# Side-chain changes in a minibinder against L-ectoine synthase

A loop tyrosine is the landmark of this site on L-ectoine synthase from Teredinibacter turnerae. The first helix of a 65-residue minibinder lies against it and the nearby strands, while the second rests on a loop proline. All structures and binding outcomes here are computed, not measured.

Target: MIVRNLTEARDSNRRIVSPDGNWESTRMLLKDDKMGFSFHITTIYKGADFRMHYQNHLESVYCVRGRGEVETLADGKKYPIEPGTLYILDKHDEHMLRAFEEMEMACVFNPPLNGTEVHNAEGAYELNAEAL

Starting binder: SEIERRLARAERNIRIVEKQLREVRAAIARGGSATDAQMRRLMNLESAHAQLQALRAEYRAMLAQ

In silico complex, binder last:
């Protein structure tokens, strides 16, 4: 049995703030927990409008609160985000994420650290705080 | 304003990163040397700290105009 509390996790090294100032993410479940996926609570700050591309991991994102939009860059389609929205980057989709109001998201990544893809632009990804 | 909100956010995030830097540096000192994992964490935090300070400076410059 593993039990963790978000408030406690935010007061620890599990809390990661983005270098670009657009988001923060708290790592609730990590590779070392041996579940085969990561579970993160991510806050997207109001007014954020930024590009993301997780080439090594699939991502499922559930909106707990807030309002925004996700745009897939491959086809330019835009999807509204509101509480209860689940969006799934099932093809390692490069996307824009926009927060019209601050959003809180439950994020699942699988695999937690190693995807089956090879990525040549790894220097452009978020810093890997999971390498504690 | 929008810029004022972004500045306040950058300042808060700098405080978070600075606390985490103090904590990882203290852990390294207690262990006598940095593990590979601690070294990567230190490098990531220093990079994030520098980038957030640059954002803060940019927002301050915008507000001074």
């Amino acid at each position: 049995m593993i039990v963790r509390n978000l408030t406690e996790a935010r007061d620890s090294n599990r809390r990661i703030v983005s270098p670009d100032g657009n988001w923060e993410s708290t790592r609730m479940l990590l590779k070392d927990d041996k579940m085969g996926f990561s579970f993160h609570i991510t806050t997207i700050y109001k007014g954020a409008d930024f590009r993301m591309h997780y080439q090594n991991h699939l991502e499922s994102v559930y909106c707990v609160r807030g309002r925004g939009e996700v745009e897939t860059l491959a086809d330019g389609k835009k999807y509204p985000i509101e509480p209860g929205t689940l969006y799934i980057l099932d093809k390692h989709d490069e996307h824009m994420l926009r927060a019209f109001e601050e959003m809180e998201m439950a994020c699942v990544f699988n695999p937690p650290l190693n995807g089956t893809e090879v990525h040549n632009a790894e220097g452009a990804y978020e810093l890997n705080a999971e390498a504690l | 304003s929008e810029i004022e909100r972004r500045l306040a956010r950058a300042e808060r995030n700098i405080r978070i990163v600075e606390k985490q830097l103090r904590e990882v540096r203290a852990a390294i000192a207690r262990g006598g040397s940095a593990t590979d994992a601690q070294m990567r964490r230190l490098m990531n935090l220093e990079s994030a700290h520098a980038q957030l300070q640059a954002l803060r400076a940019e927002y301050r410059a915008m507000l001074a105009q």

On helix 1, binder R9, R12 and N13 gather around target Y45, binder I16 lies against target R15 and V17, and binder K19 pairs with target D11. On helix 2, binder A48, Q51 and L52 surround target P19. Each mutant is made from the best design so far and compared with it.

## R9M, Q20T, R40K and Q51E

The predicted result for this mutant is a large loss of binding relative to the starting design. Originally, binder R9 touches target Y45, Q20 hydrogen-bonds to the backbone of target S12 and R15, and Q51 meets target P19, while R40 has no stable partner. The mutant cannot be placed reliably, so no single substitution can be blamed.

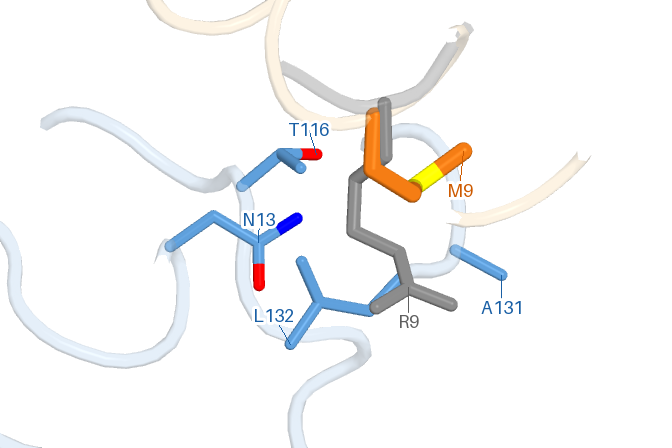
R9M near target N13, T116 and L132, with the old binder overlaid on the new pose; close-ups show old side chains gray, new ones orange and target residues blue. In every panel, a dashed line is a polar contact in that particular model; the description keeps to bonds found in a majority of the models.

## N44M

With N44M, predicted binding stays about the same. The asparagine on helix 2 has no consistent contact, whereas methionine reaches target I16 and V118. Binder R40 gains a hydrogen bond to target T116, but binder R5 and R41 lose their packing, which may cancel the benefit. The substitution is not kept.

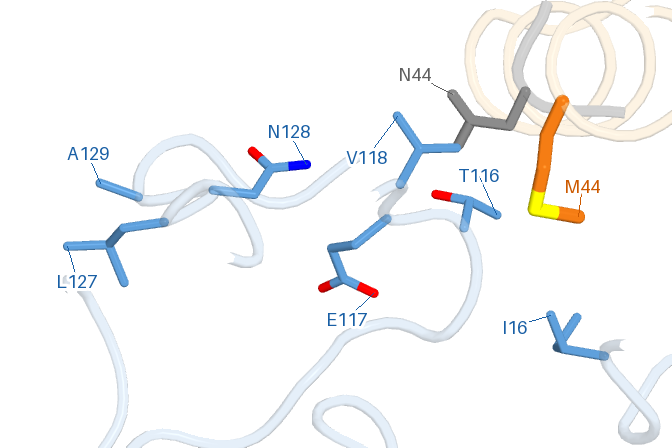
N44M beside target I16, T116 and V118.

## R5D, R6Y and N13Y

This mutant's modelled affinity falls sharply. Beforehand, binder R5 leans on target K46, R6 grazes target G47, and N13 touches target V17 while hydrogen-bonding to target Y45. No dependable pose emerges afterwards. Tyrosine might fit poorly at position 13, but its effect cannot be separated from the removal of the two arginines.

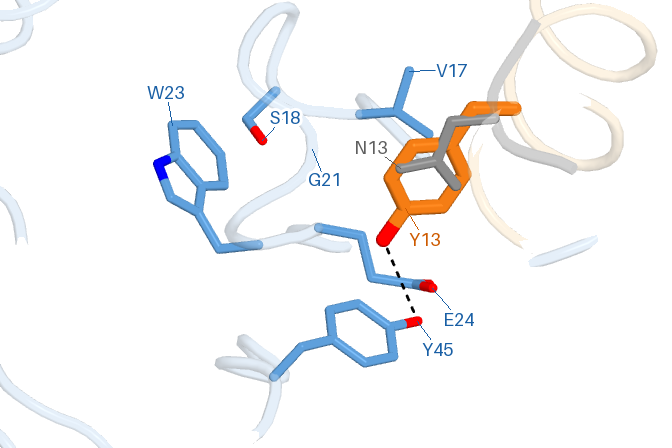
N13Y among target V17, W23, E24 and Y45.

## R9D, R12F, Q51I and L55K

For binding, the prediction is a heavy loss. The substitutions remove binder R9 and R12, which both engage target Y45, with R12 also salt-bridging to target E24. On helix 2 they replace Q51, against target P19, and L55, at the edge of target D20 and G21. An aspartate near that glutamate could be unfavorable, though the new pose is too uncertain to tell.

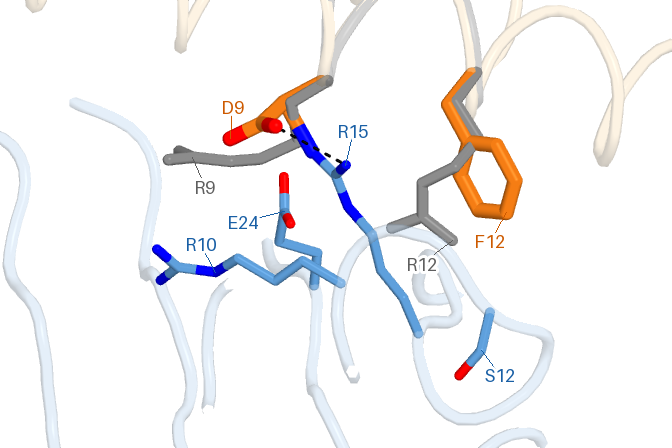
R9D and R12F near target R10, R15 and E24, with the old binder overlaid on the new pose.

## R5Y, I16Y and L52V

Here predicted binding deteriorates badly. The binder shifts, and Y16 takes over the hydrogen bonds that binder Q20 made to the backbone of target S12 and R15. Binder V52 no longer reaches target P19, and R12 loses its bond to target Y45. Binder Y5 and R6 gain hydrogen bonds, including to the backbone of target K46, but these apparently do not compensate.

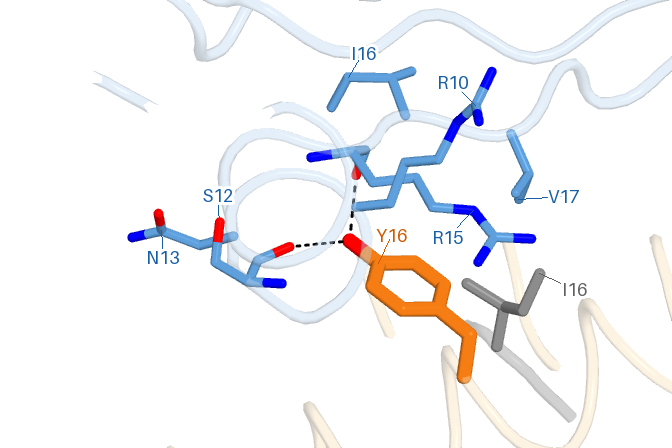
I16Y beside target S12, R15 and V17.

## R5S, N13M, N44L and L52N

Expected affinity drops steeply, and the binder finds no clear placement. The original R5, N13 and L52 contact target K46, Y45 and P19 respectively, while N44 is free. Polar asparagine is plausibly a poor replacement for leucine against a proline ring, although that substitution is not isolated.

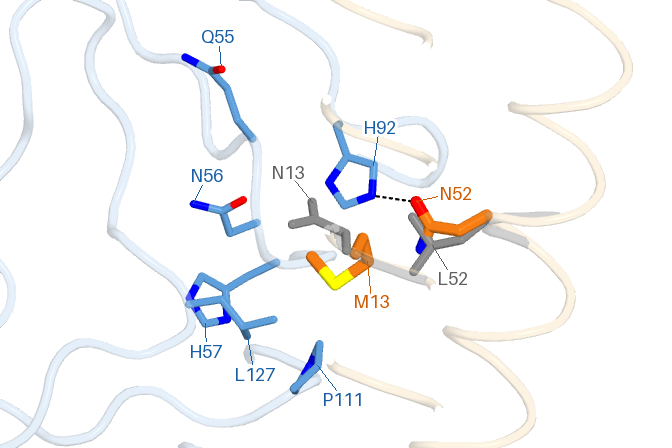
N13M and L52N near target Q55, H57 and H92, with the old binder overlaid on the new pose.

## R6H

The computed result for R6H is a loss of binding. The arginine, early in helix 1, only brushes target G47, and histidine only brushes target K46. These marginal contacts do not explain the decline.

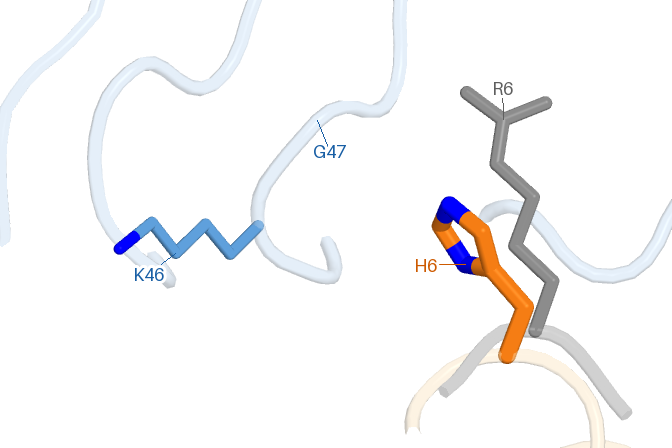
R6H beside target K46 and G47.

## E2L, N13M, Q20E and R41T

Predicted binding worsens greatly with this set, leaving no trustworthy pose. Binder E2 is peripheral and R41 rests on target N13, but binder N13 and Q20 both supply hydrogen bonds. Methionine and charged glutamate lack their amide donors, which may be part of the problem.

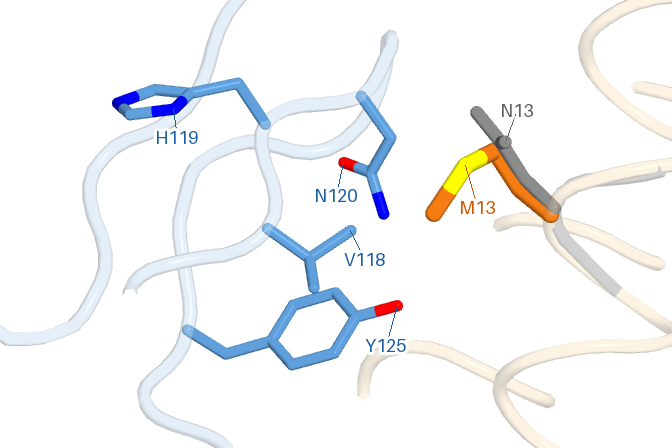
N13M near target V118, H119 and Y125, with the old binder overlaid on the new pose.

## R6K, R12M and A37E

Modelled affinity is maintained. Neither K6 nor M12 holds a target contact, while binder E37 settles against target T116 and binder R40 against target V118. Removing R12 sacrifices its bonds to target E24 and Y45 but also takes a positive charge away from target R15, so the effects may offset. The starting design stays.

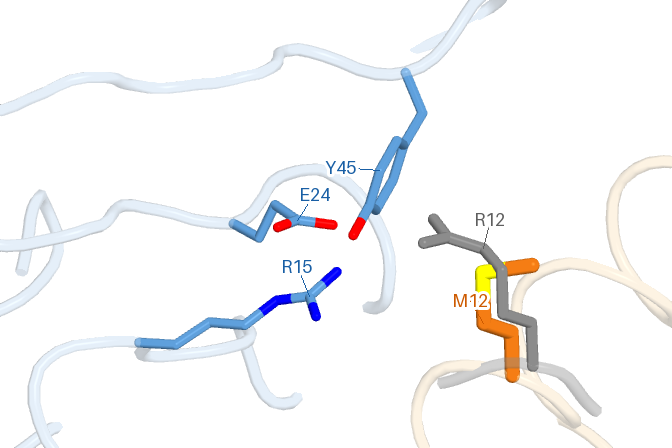
R12M near target R15, E24 and Y45.

## E2N, R5S and N13H

This mutant comes out with weaker predicted binding. Binder H13 lies against target V17 and Y45 without the asparagine's hydrogen bond, and N2 and S5 make no lasting contact. Binder R12 loses its bonds to target E24 and Y45, as does Q20 to target S12. New backbone bonds to target G21 and Y125 seem insufficient to cover this.

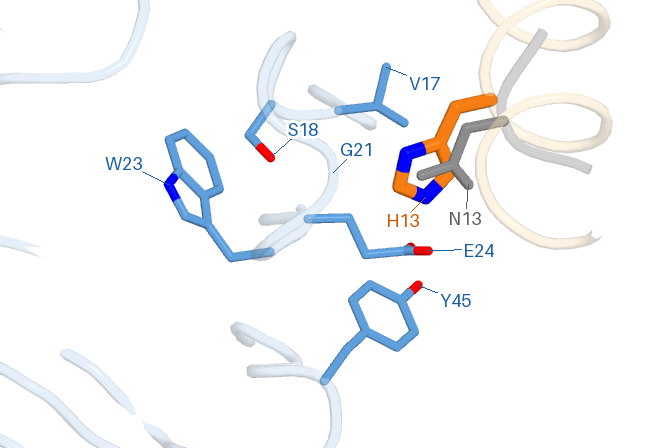
N13H among target V17, W23 and Y45.

## E2Y, I16W and Q51I

Relative to the best design so far, computed binding deteriorates severely, and the pose is unresolved. Binder E2 originally just skims target G47, I16 fits against target R15 and V17, and Q51 against target P19. Both mutants with an aromatic at position 16 fare poorly, suggesting limited room, though each carries other substitutions.

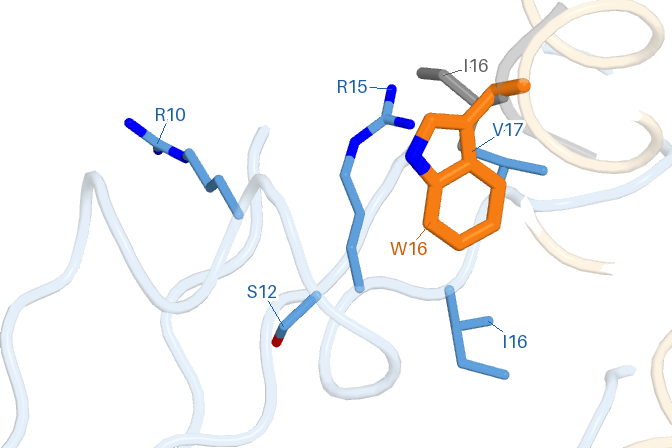
I16W beside target S12, R15 and V17.

## R41Y

The R41Y mutant's predicted affinity increases, making it the best design so far. Arginine and tyrosine both lie against target N13 from helix 2. A neutral, less flexible ring may suit that spot, but the contacts themselves show no reason for the gain.

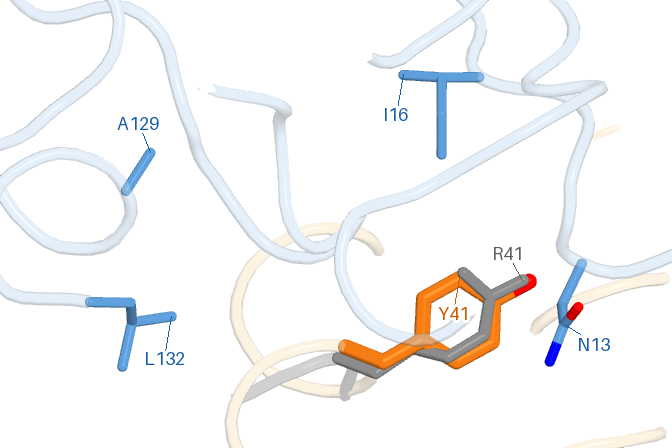
R41Y near target N13, I16 and L132.

## N13F, R40E and Y41R

The result is a slight gain in predicted binding, and all three substitutions carry forward, including the return to R41. Binder F13 gives up the hydrogen bond to target Y45 and instead nestles among target V17, G21, W23, E24 and Y45, a largely nonpolar setting well suited to a phenyl ring.

Binder E40 meets target T116 and R41 bonds to the backbone of target N13, while binder R5 and N44 lose contacts. Since the reversion undoes a favorable substitution, F13 or E40 probably compensates, but neither is tested alone.

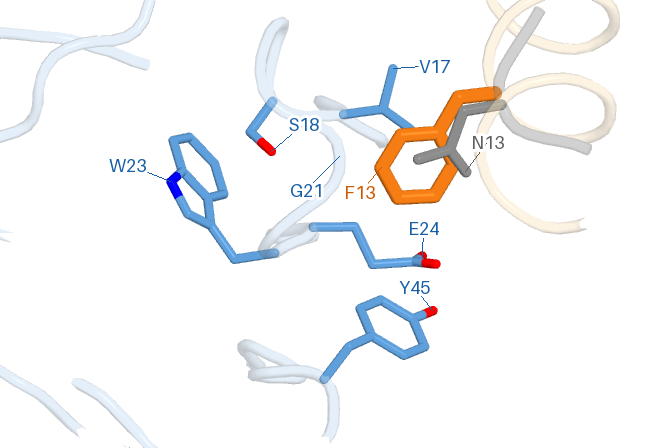
N13F among target V17, G21, W23, E24 and Y45.

## Q20M, N44F and Q51M

With these substitutions, expected binding collapses and no reliable pose remains. Methionine cannot reproduce binder Q20's hydrogen bonds to the backbone of target S12 and R15. That is one possible cause, alongside the added bulk at lightly engaged position 44 and the replacement of Q51 against target P19.

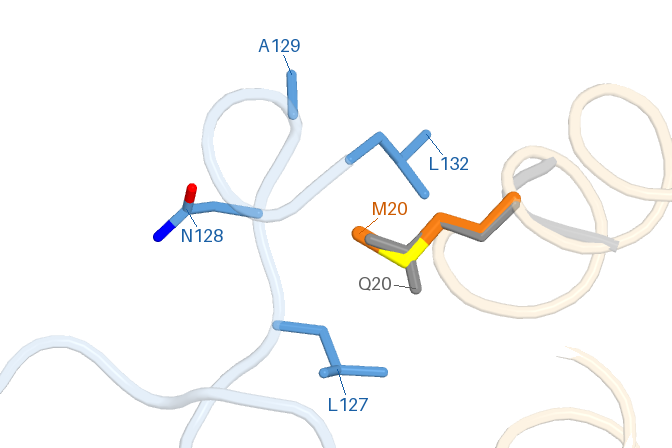
Q20M near target L127, N128 and L132, with the old binder overlaid on the new pose.

## N44T

Predicted affinity holds level with N44T, which is not retained. A faint contact with target A124 and Y125 becomes a faint contact with target H119, as might be expected at the rim of an interface. Binder R5 also comes near the like charge of target K46.

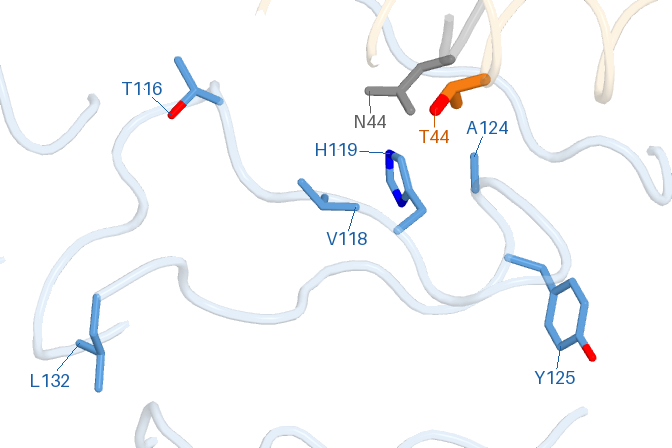
N44T near target H119, A124 and Y125.

## R5E, A48T, Q53L and A57D

The prediction is a small gain in binding, and this mutant becomes the best design so far. Binder T48 keeps the alanine's contact with target P19 but not with target Y125. Binder E5, L53 and D57 have no regular partners, while R6 gains a bond to the backbone of target G47. Less positive charge near target K46 may help, but the credit belongs to the set.

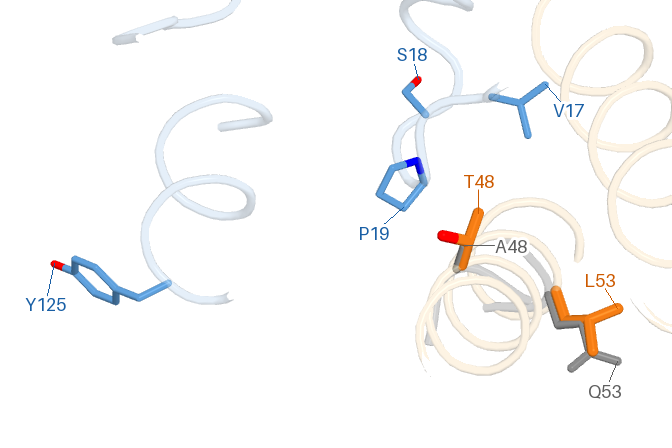
A48T and Q53L with target V17, P19 and Y125.

## T48L

For T48L, modelled binding is essentially unchanged, so threonine stays. Leucine also rests on target P19, suggesting some latitude in size here. Added contacts from binder E40 to target E130 and A131, and a hydrogen bond from R41 to target N13, bring no evident benefit.

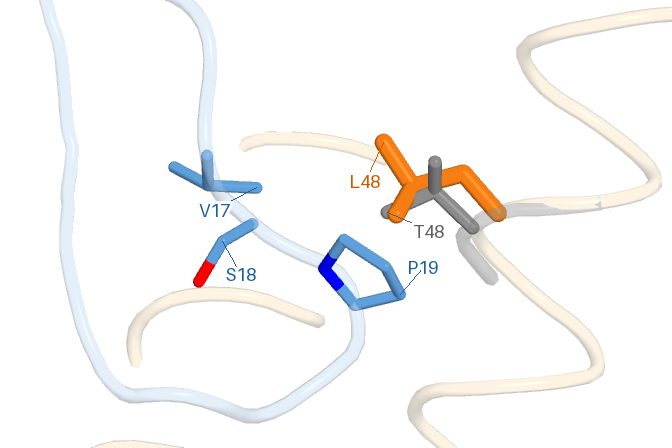
T48L beside target V17, S18 and P19.

## R6K, E18Q, N44D and H49L

Computed affinity remains about level, and the set is not adopted. Binder K6 lacks the arginine's bond to target G47, D44 moves against target V118, and Q18 and L49 stay out of contact. The salt bridge from binder K19 to target D11 also disappears, so it seems dispensable in this setting.

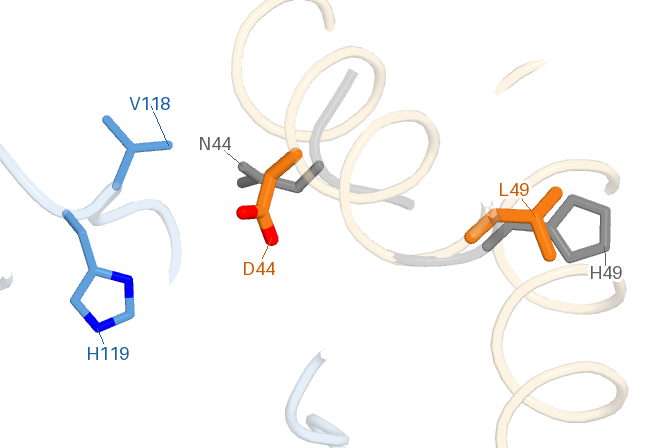
N44D and H49L with target V118 and H119.

## F13W

The outcome for F13W is a large loss of predicted binding. Tryptophan touches the same target residues as phenylalanine, but elsewhere binder R6, I16 and L55 lose their contacts with target G47, V17 and D20 respectively. The larger ring probably disturbs how the helices sit, and new hydrogen bonds from binder E40 and N44 to target T116 do not make up for it.

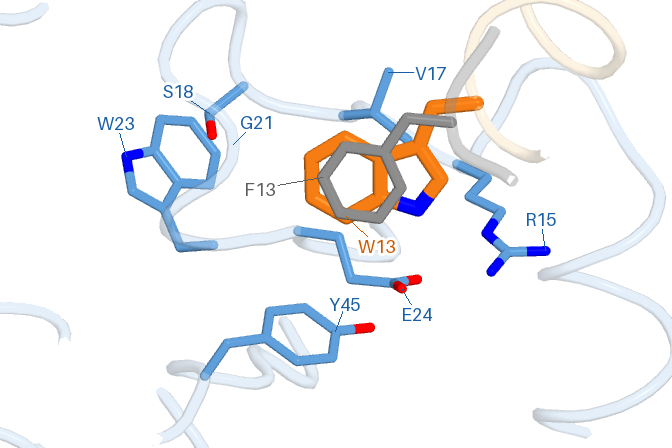
F13W among target V17, G21, W23, E24 and Y45.

## The final design

The best design overall carries R5E, N13F, R40E, A48T, Q53L and A57D. It is predicted to bind far better than the start, with a confidently modelled interface.

Final binder: SEIEERLARAERFIRIVEKQLREVRAAIARGGSATDAQMERLMNLESTHAQLLALRDEYRAMLAQ

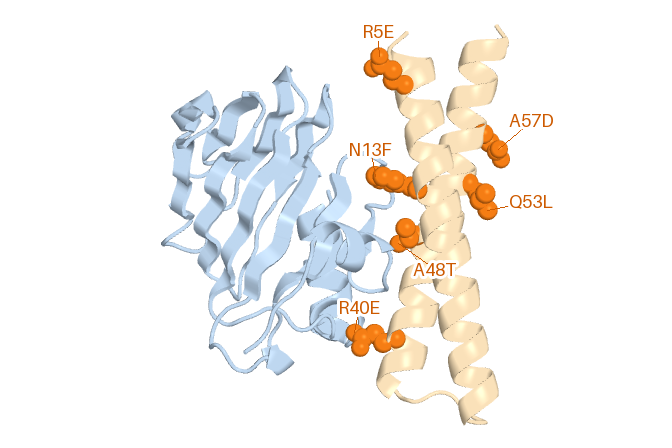
The whole final complex, with the target pale blue, the binder pale orange and side chains that differ from the start as orange spheres.

On helix 1, the predictions favor a design with phenylalanine at position 13, facing target V17, W23 and Y45. They also favor keeping a compact hydrophobe like I16 against target R15 and V17, and an amide like Q20 to bond with the backbone of target S12 and R15. Binder R6 and R9 add bonds to the target backbone at G47 and G21.

On helix 2, the favored arrangement covers target P19 with binder Q51, L52 and threonine or leucine at 48, while binder E40, R41 and L55 extend the packing. Position 44 accepts several side chains without a clear gain, and neither starting salt bridge appears essential.

The clearest things to avoid are tryptophan at binder position 13 and histidine at 6, each unfavorable on its own. Aromatics at 16 and replacements of R9, Q20, Q51 or L52 also look risky, although that evidence comes only from mutants with several substitutions.